# Shaping a Minibinder for a Diphthamide Synthase Domain

A tryptophan on one of the target's helices offers a broad aromatic surface to an approaching binder. The rest of the site mixes hydrophobic side chains, acidic loops and exposed backbone. The target is a diphthamide synthase domain-containing protein from Chloroflexota, and the binder is a helical miniprotein of 88 residues. All structures and binding effects here are computed, and none is measured.

Target sequence: MTEYAASWSGGKDSCFAYWKATSQGLKVSHLLNFINADSTKSMSHGLDSKLIALQAQAMGLPILQQKVTWETYEAAFKDAIAKLKLKGITGLVTGDIYLQEHKDWIDRVCGEVGVKALLPLWKIDSAVLLNDFIDAGFKAVIVSVKAKFLGKEWLGRQLDKKLASELGQLGVDVCGEAGEFHTFVYDGPSFKEPVKIGSTAVISRNDHWTLNIKEYTLG

Starting binder: MTAEELREALQEAFDERLERLVARVPGGEGRSRRILDAIIETLKSVLEDFNEAFEEAGSEDLTEEQFEKVIEQFRAYMLFELFMASLN

Each candidate is built from, and compared with, the template, meaning the best design so far. Mutations are always in the binder.

## The acidic loop and the binder's tail

The first candidate has arginine in place of Ile35. The predicted verdict is an improved binder. On helix 2, isoleucine rests against the target's Tyr98, Glu177 and Ala178. Arginine gives up Ala178 but takes over from binder Arg31 a hydrogen bond to target Ser126 and a salt bridge to Asp173. A long, positively charged side chain plausibly suits this acidic neighborhood, and the candidate becomes the template.

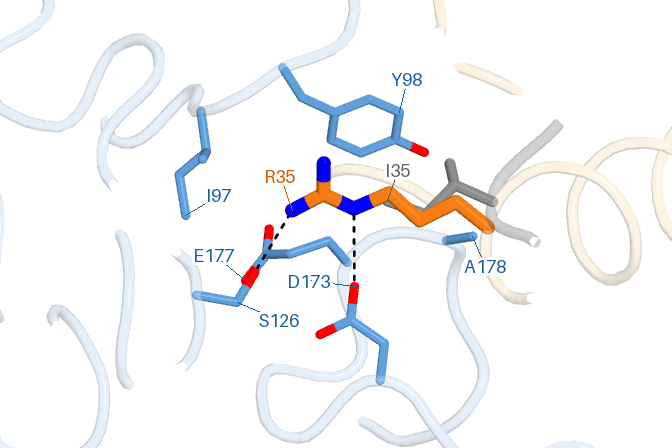
Arginine (orange) in place of Ile35 (gray), with target residues including Tyr98, Ser126 and Asp173 in blue. Throughout, dashed lines are the polar contacts of just the one model drawn; the text follows the consensus of the predictions, so the two can differ.

For glutamine in place of Leu87, the model expects binding to hold. This tail position loses side-chain contact with the target's Ser44 and His102, while its backbone keeps a hydrogen bond to His182 and adds one to His45. Losses and gains may offset each other, and the template stays.

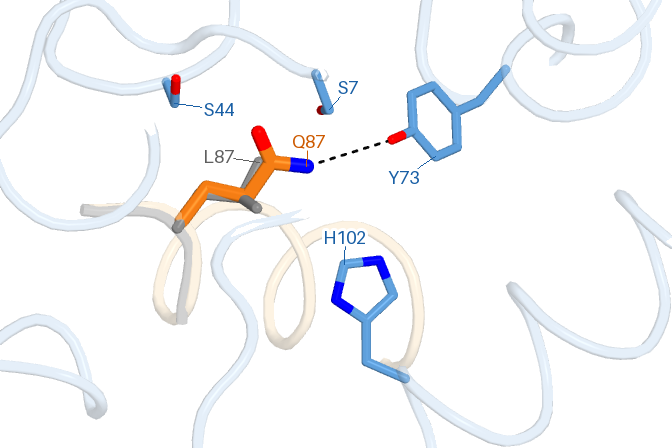
Glutamine in place of Leu87, near the target's Ser44 and His102.

## Helix 1 at the margin

Once alanine is introduced in place of Leu21, the predicted interaction strengthens greatly. Leucine only grazes the target's Leu99 and Glu101, and alanine makes no lasting contact, so direct interactions do not explain the gain. The binder settles differently: its Arg17 and Arg24 lose their salt bridges, while its Ser32 meets target Asp173 and hydrogen-bonds to Glu180. The smaller side chain may permit a better seating.

This candidate becomes the template. In its pose, binder Arg33, Leu36 and Asp37 lie against target Tyr98, and binder Arg35 sits beside target Phe149.

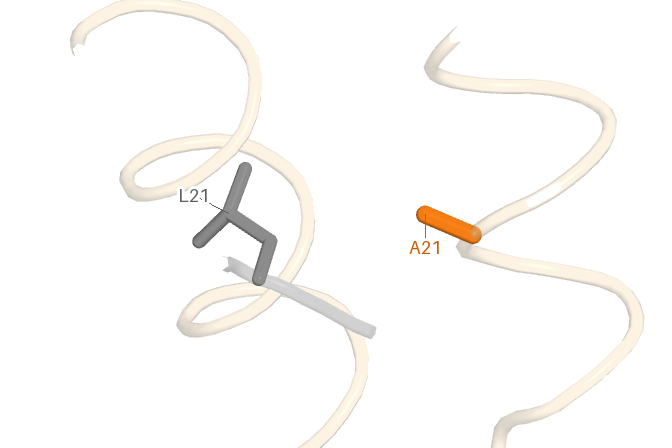
Alanine in place of Leu21, with the old binder laid onto the new pose.

## Helices 2 and 3 and the C-terminus

Threonine in place of Phe83, methionine in place of Ala85 and arginine in place of Ser86, all in helix 3, are together predicted to disfavor binding strongly. Phenylalanine spans the target's Leu99, Glu101, His102 and Trp105, whereas threonine reaches only Leu99 and His102. Position 85 loses its backbone hydrogen bonds to target Gly179 and His182, the arginine makes only glancing contact, and the pose moves. No single mutation can be blamed, and none is kept.

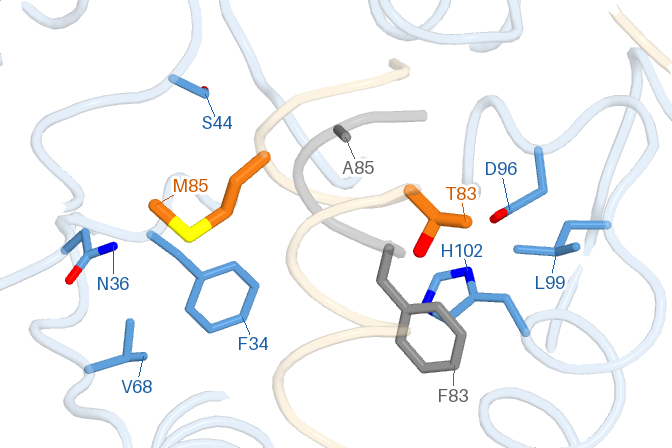
Threonine in place of Phe83 and methionine in place of Ala85, with the target's Ser44, Leu99 and His102.

The model suggests that alanine in place of Leu36 leaves affinity far lower than before. From helix 2, leucine touches both Tyr98 and Ala178 of the target, but alanine reaches only Tyr98. Neighboring binder residues Arg33 and Asp37 also lose contacts. Leucine's bulk probably fills the space between these target loops, and it stays.

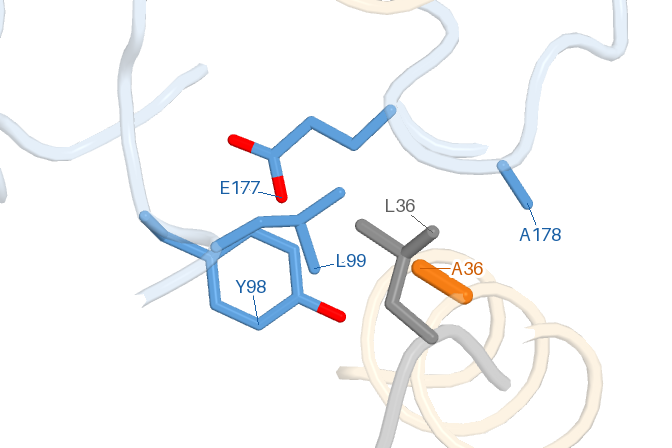
Alanine in place of Leu36, beside the target's Tyr98 and Ala178.

With glutamate in place of Asn88, the predicted verdict is a severely impaired binder. The terminal asparagine hydrogen-bonds to the backbone of target Asp13, Phe181 and Thr183, and to the Thr183 side chain. Glutamate lies against the target's His45 and His182 without those bonds. Its side chain is longer and cannot donate hydrogen bonds, which likely explains the misfit. The template keeps asparagine.

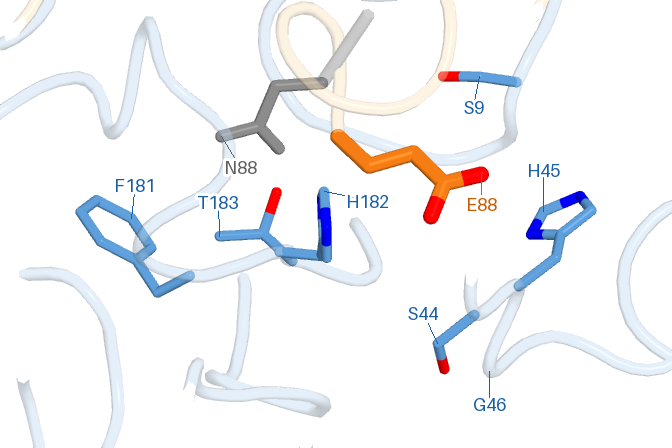
Glutamate in place of Asn88, among the target's His45, Phe181, His182 and Thr183.

For arginine in place of Leu79, the model expects binding to fall sharply. This helix 3 leucine merely brushes target Glu101, and the mutant cannot be placed reliably on the target, so contacts offer no explanation. The charge might disturb the binder's own helix packing. Leucine is retained.

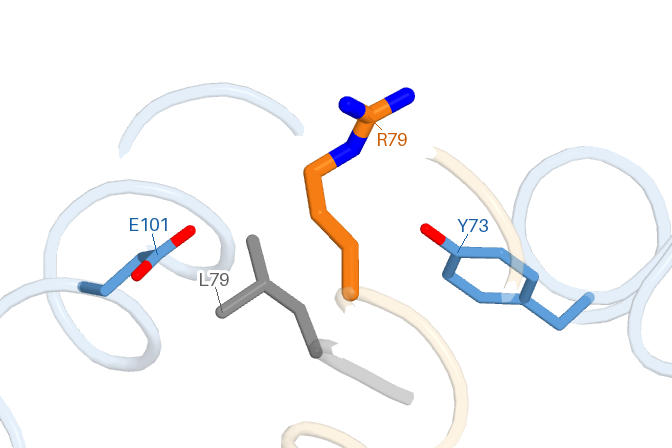
Arginine in place of Leu79, with the target's Tyr73 and Glu101.

## Around the target's Trp70

Once the binder carries phenylalanine in place of Arg31, tryptophan in place of Ala76 and valine in place of Phe80, the modelled interaction weakens greatly. Position 31 loses its hydrogen bond to target Gly171. The new tryptophan, unlike alanine, reaches the target's Tyr73 and Trp105, but valine keeps only Trp70 from the patch that Phe80 covers, giving up Met43 and Tyr73. The pose shifts too. The added ring apparently cannot offset these changes, and the candidate is dropped.

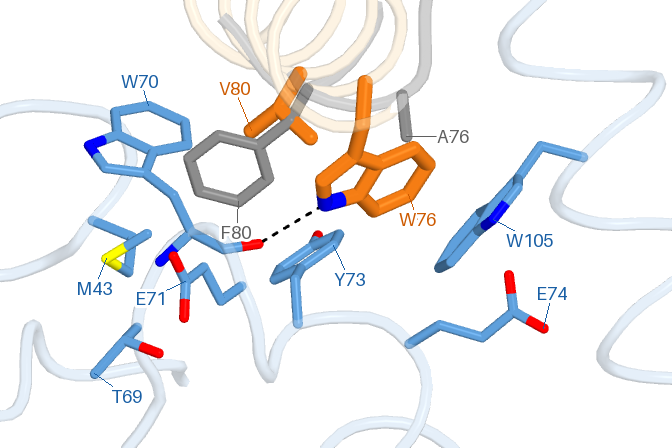
Valine in place of Phe80 and tryptophan in place of Ala76, with the target's Met43, Trp70, Tyr73 and Trp105.

Lysine in place of Tyr77 has a neutral predicted influence on binding. Either side chain leans on target Trp70, suggesting that lysine's hydrocarbon stem can stand in for the ring. The template is unchanged.

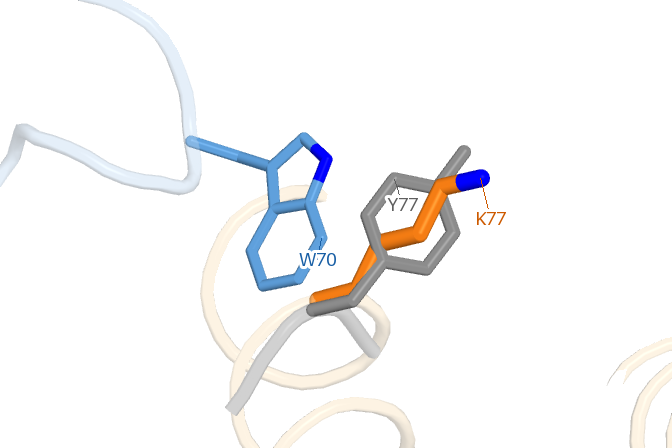
Lysine in place of Tyr77, next to the target's Trp70.

The model suggests that tyrosine in place of Phe80 leaves affinity about where it was. The ring still covers the target's Met43, Trp70 and Tyr73, and now touches Thr69 too. The hydroxyl seems tolerated without being useful, and phenylalanine stays.

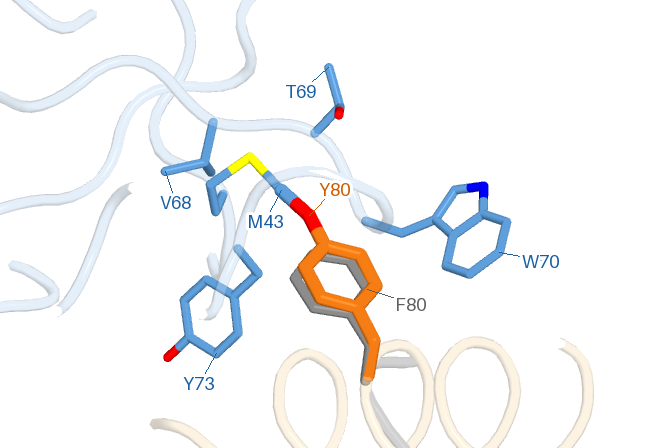
Tyrosine in place of Phe80, with the target's Met43, Thr69, Trp70 and Tyr73.

The next candidate has tyrosine in place of Lys44, isoleucine in place of Ala76 and methionine in place of Phe80. The predicted verdict is a much poorer binder. The salt bridge from Lys44 to target Glu101 disappears, and isoleucine finds no stable partner. Methionine keeps target Tyr73 but leaves Met43 and Trp70 for Trp105 as the binder shifts. Losing the charge or the ring could each matter, and the template stands.

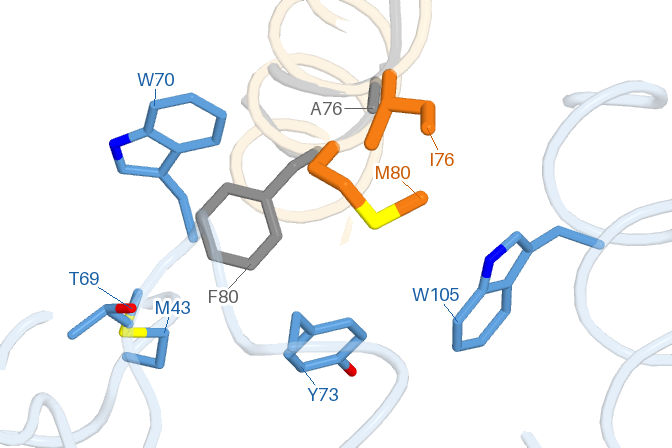
Methionine in place of Phe80 and isoleucine in place of Ala76, near the target's Trp70, Tyr73 and Trp105.

## Helix 2 and the surrounding loops

For valine in place of Arg33, methionine in place of Leu36 and proline in place of Asp37, the model expects binding to fall steeply. Arginine's salt bridge to target Glu177 and hydrogen bond to the Ile124 backbone vanish, as does aspartate's hydrogen bond to target Tyr98. Methionine preserves leucine's contacts, but the pose changes. The lost polar bonds are plausible causes, as is proline's tendency to distort helices. The mutations are discarded.

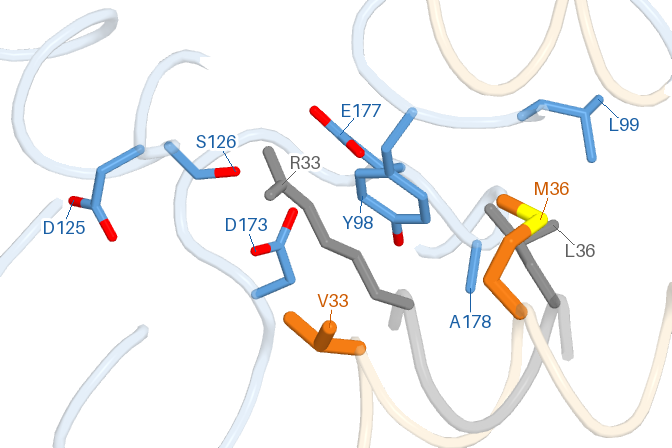
Valine in place of Arg33 and methionine in place of Leu36, with the target's Tyr98, Asp173 and Glu177.

Once lysine is introduced in place of Arg35, the predicted interaction persists essentially unaltered. Arginine lies against target Phe149 but also near the positive charge of Lys148, while lysine only skims Phe149 and Glu180. Reduced repulsion may balance reduced contact. Arginine remains.

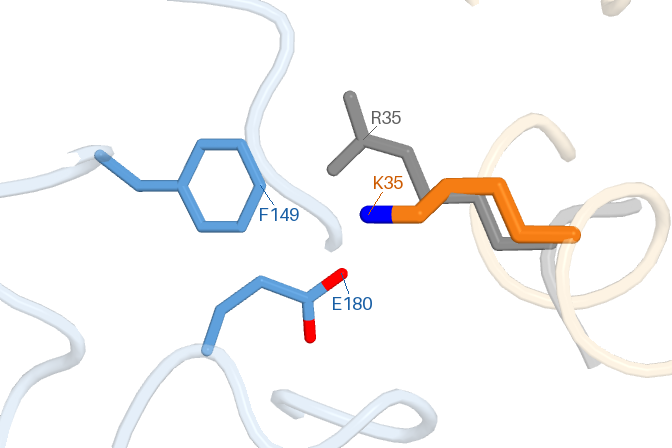
Lysine in place of Arg35, near the target's Phe149 and Glu180.

Leucine in place of Arg33, lysine in place of Ile40 and methionine in place of Phe83 are together predicted to disfavor binding heavily. Leucine holds target Tyr98 but loses Glu177 and Ile124. Lysine trades contact with target Leu99 for a salt bridge to Glu101, and methionine leaves both of those residues while gaining Tyr73. Positions 33 and 83 also figure in earlier losses, although neither is tested alone. The template is retained.

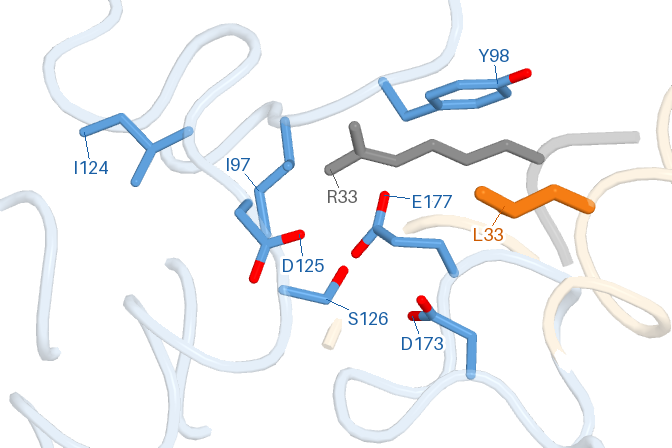
Leucine in place of Arg33, with the target's Tyr98, Ile124 and Glu177.

The model suggests that phenylalanine in place of Arg31, lysine in place of Tyr77 and glutamine in place of Leu87 leave affinity higher than before. Position 31 exchanges its hydrogen bond to target Gly171 for contact with Phe149 and Glu180. The binder's backbone now bonds to target Gly171 from position 28, and to Asp173 from positions 30 to 32. Lysine stays on target Trp70, and glutamine keeps only His102.

The lysine and glutamine mutations are each neutral alone, which points toward Phe31. However, Phe31 is never isolated and makes no lasting contact in the earlier candidate containing it, so the credit belongs to the combination. All three are carried forward.

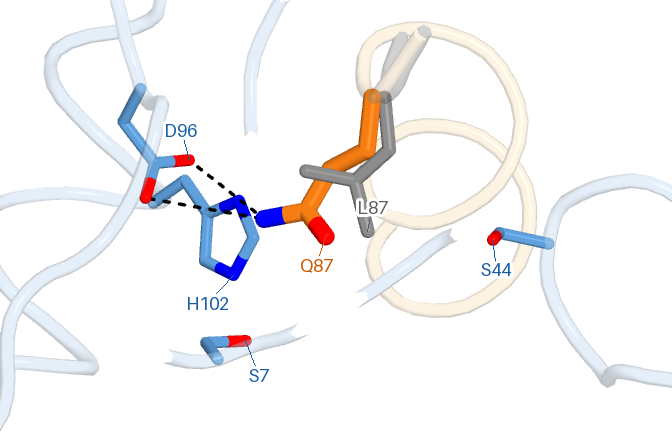
Glutamine in place of Leu87, with the target's Ser44, Asp96 and His102.

## The whole interface

The best design carries Ala21, Phe31, Arg35, Lys77 and Gln87. It is predicted to bind far better than the starting binder, with a confidently modelled interface.

Final binder: MTAEELREALQEAFDERLERAVARVPGGEGFSRRRLDAIIETLKSVLEDFNEAFEEAGSEDLTEEQFEKVIEQFRAKMLFELFMASQN

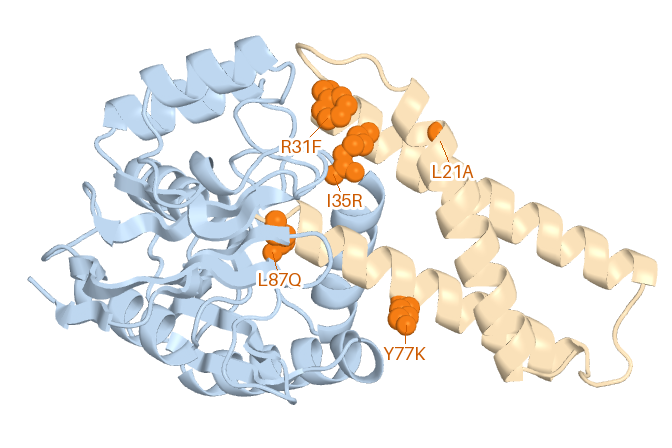
The final complex, with the target in pale blue, the binder in pale orange and the mutated side chains as orange spheres.

On helix 3, the predictions favor an aromatic ring at position 80, either phenylalanine or tyrosine, over the target's Met43, Trp70 and Tyr73. They also favor binder Phe83 against target Leu99, His102 and Trp105, though the case against removing either ring rests on combined mutations. Position 77 accepts tyrosine or lysine. In the tail, position 87 accepts leucine or glutamine, while Asn88 supplies a short amide that bonds to target backbone.

On helix 2, they favor leucine's bulk at position 36 between target Tyr98 and Ala178, a long basic residue at 35, and probably Arg33 opposite target Glu177 and Phe31 against target Phe149. Away from direct contact, they strongly prefer alanine to leucine at position 21. They argue against shrinking Leu36, placing glutamate at 88 or arginine at 79, and combinations that strip helix 3 of its rings at 80 or 83 or helix 2 of its salt bridges.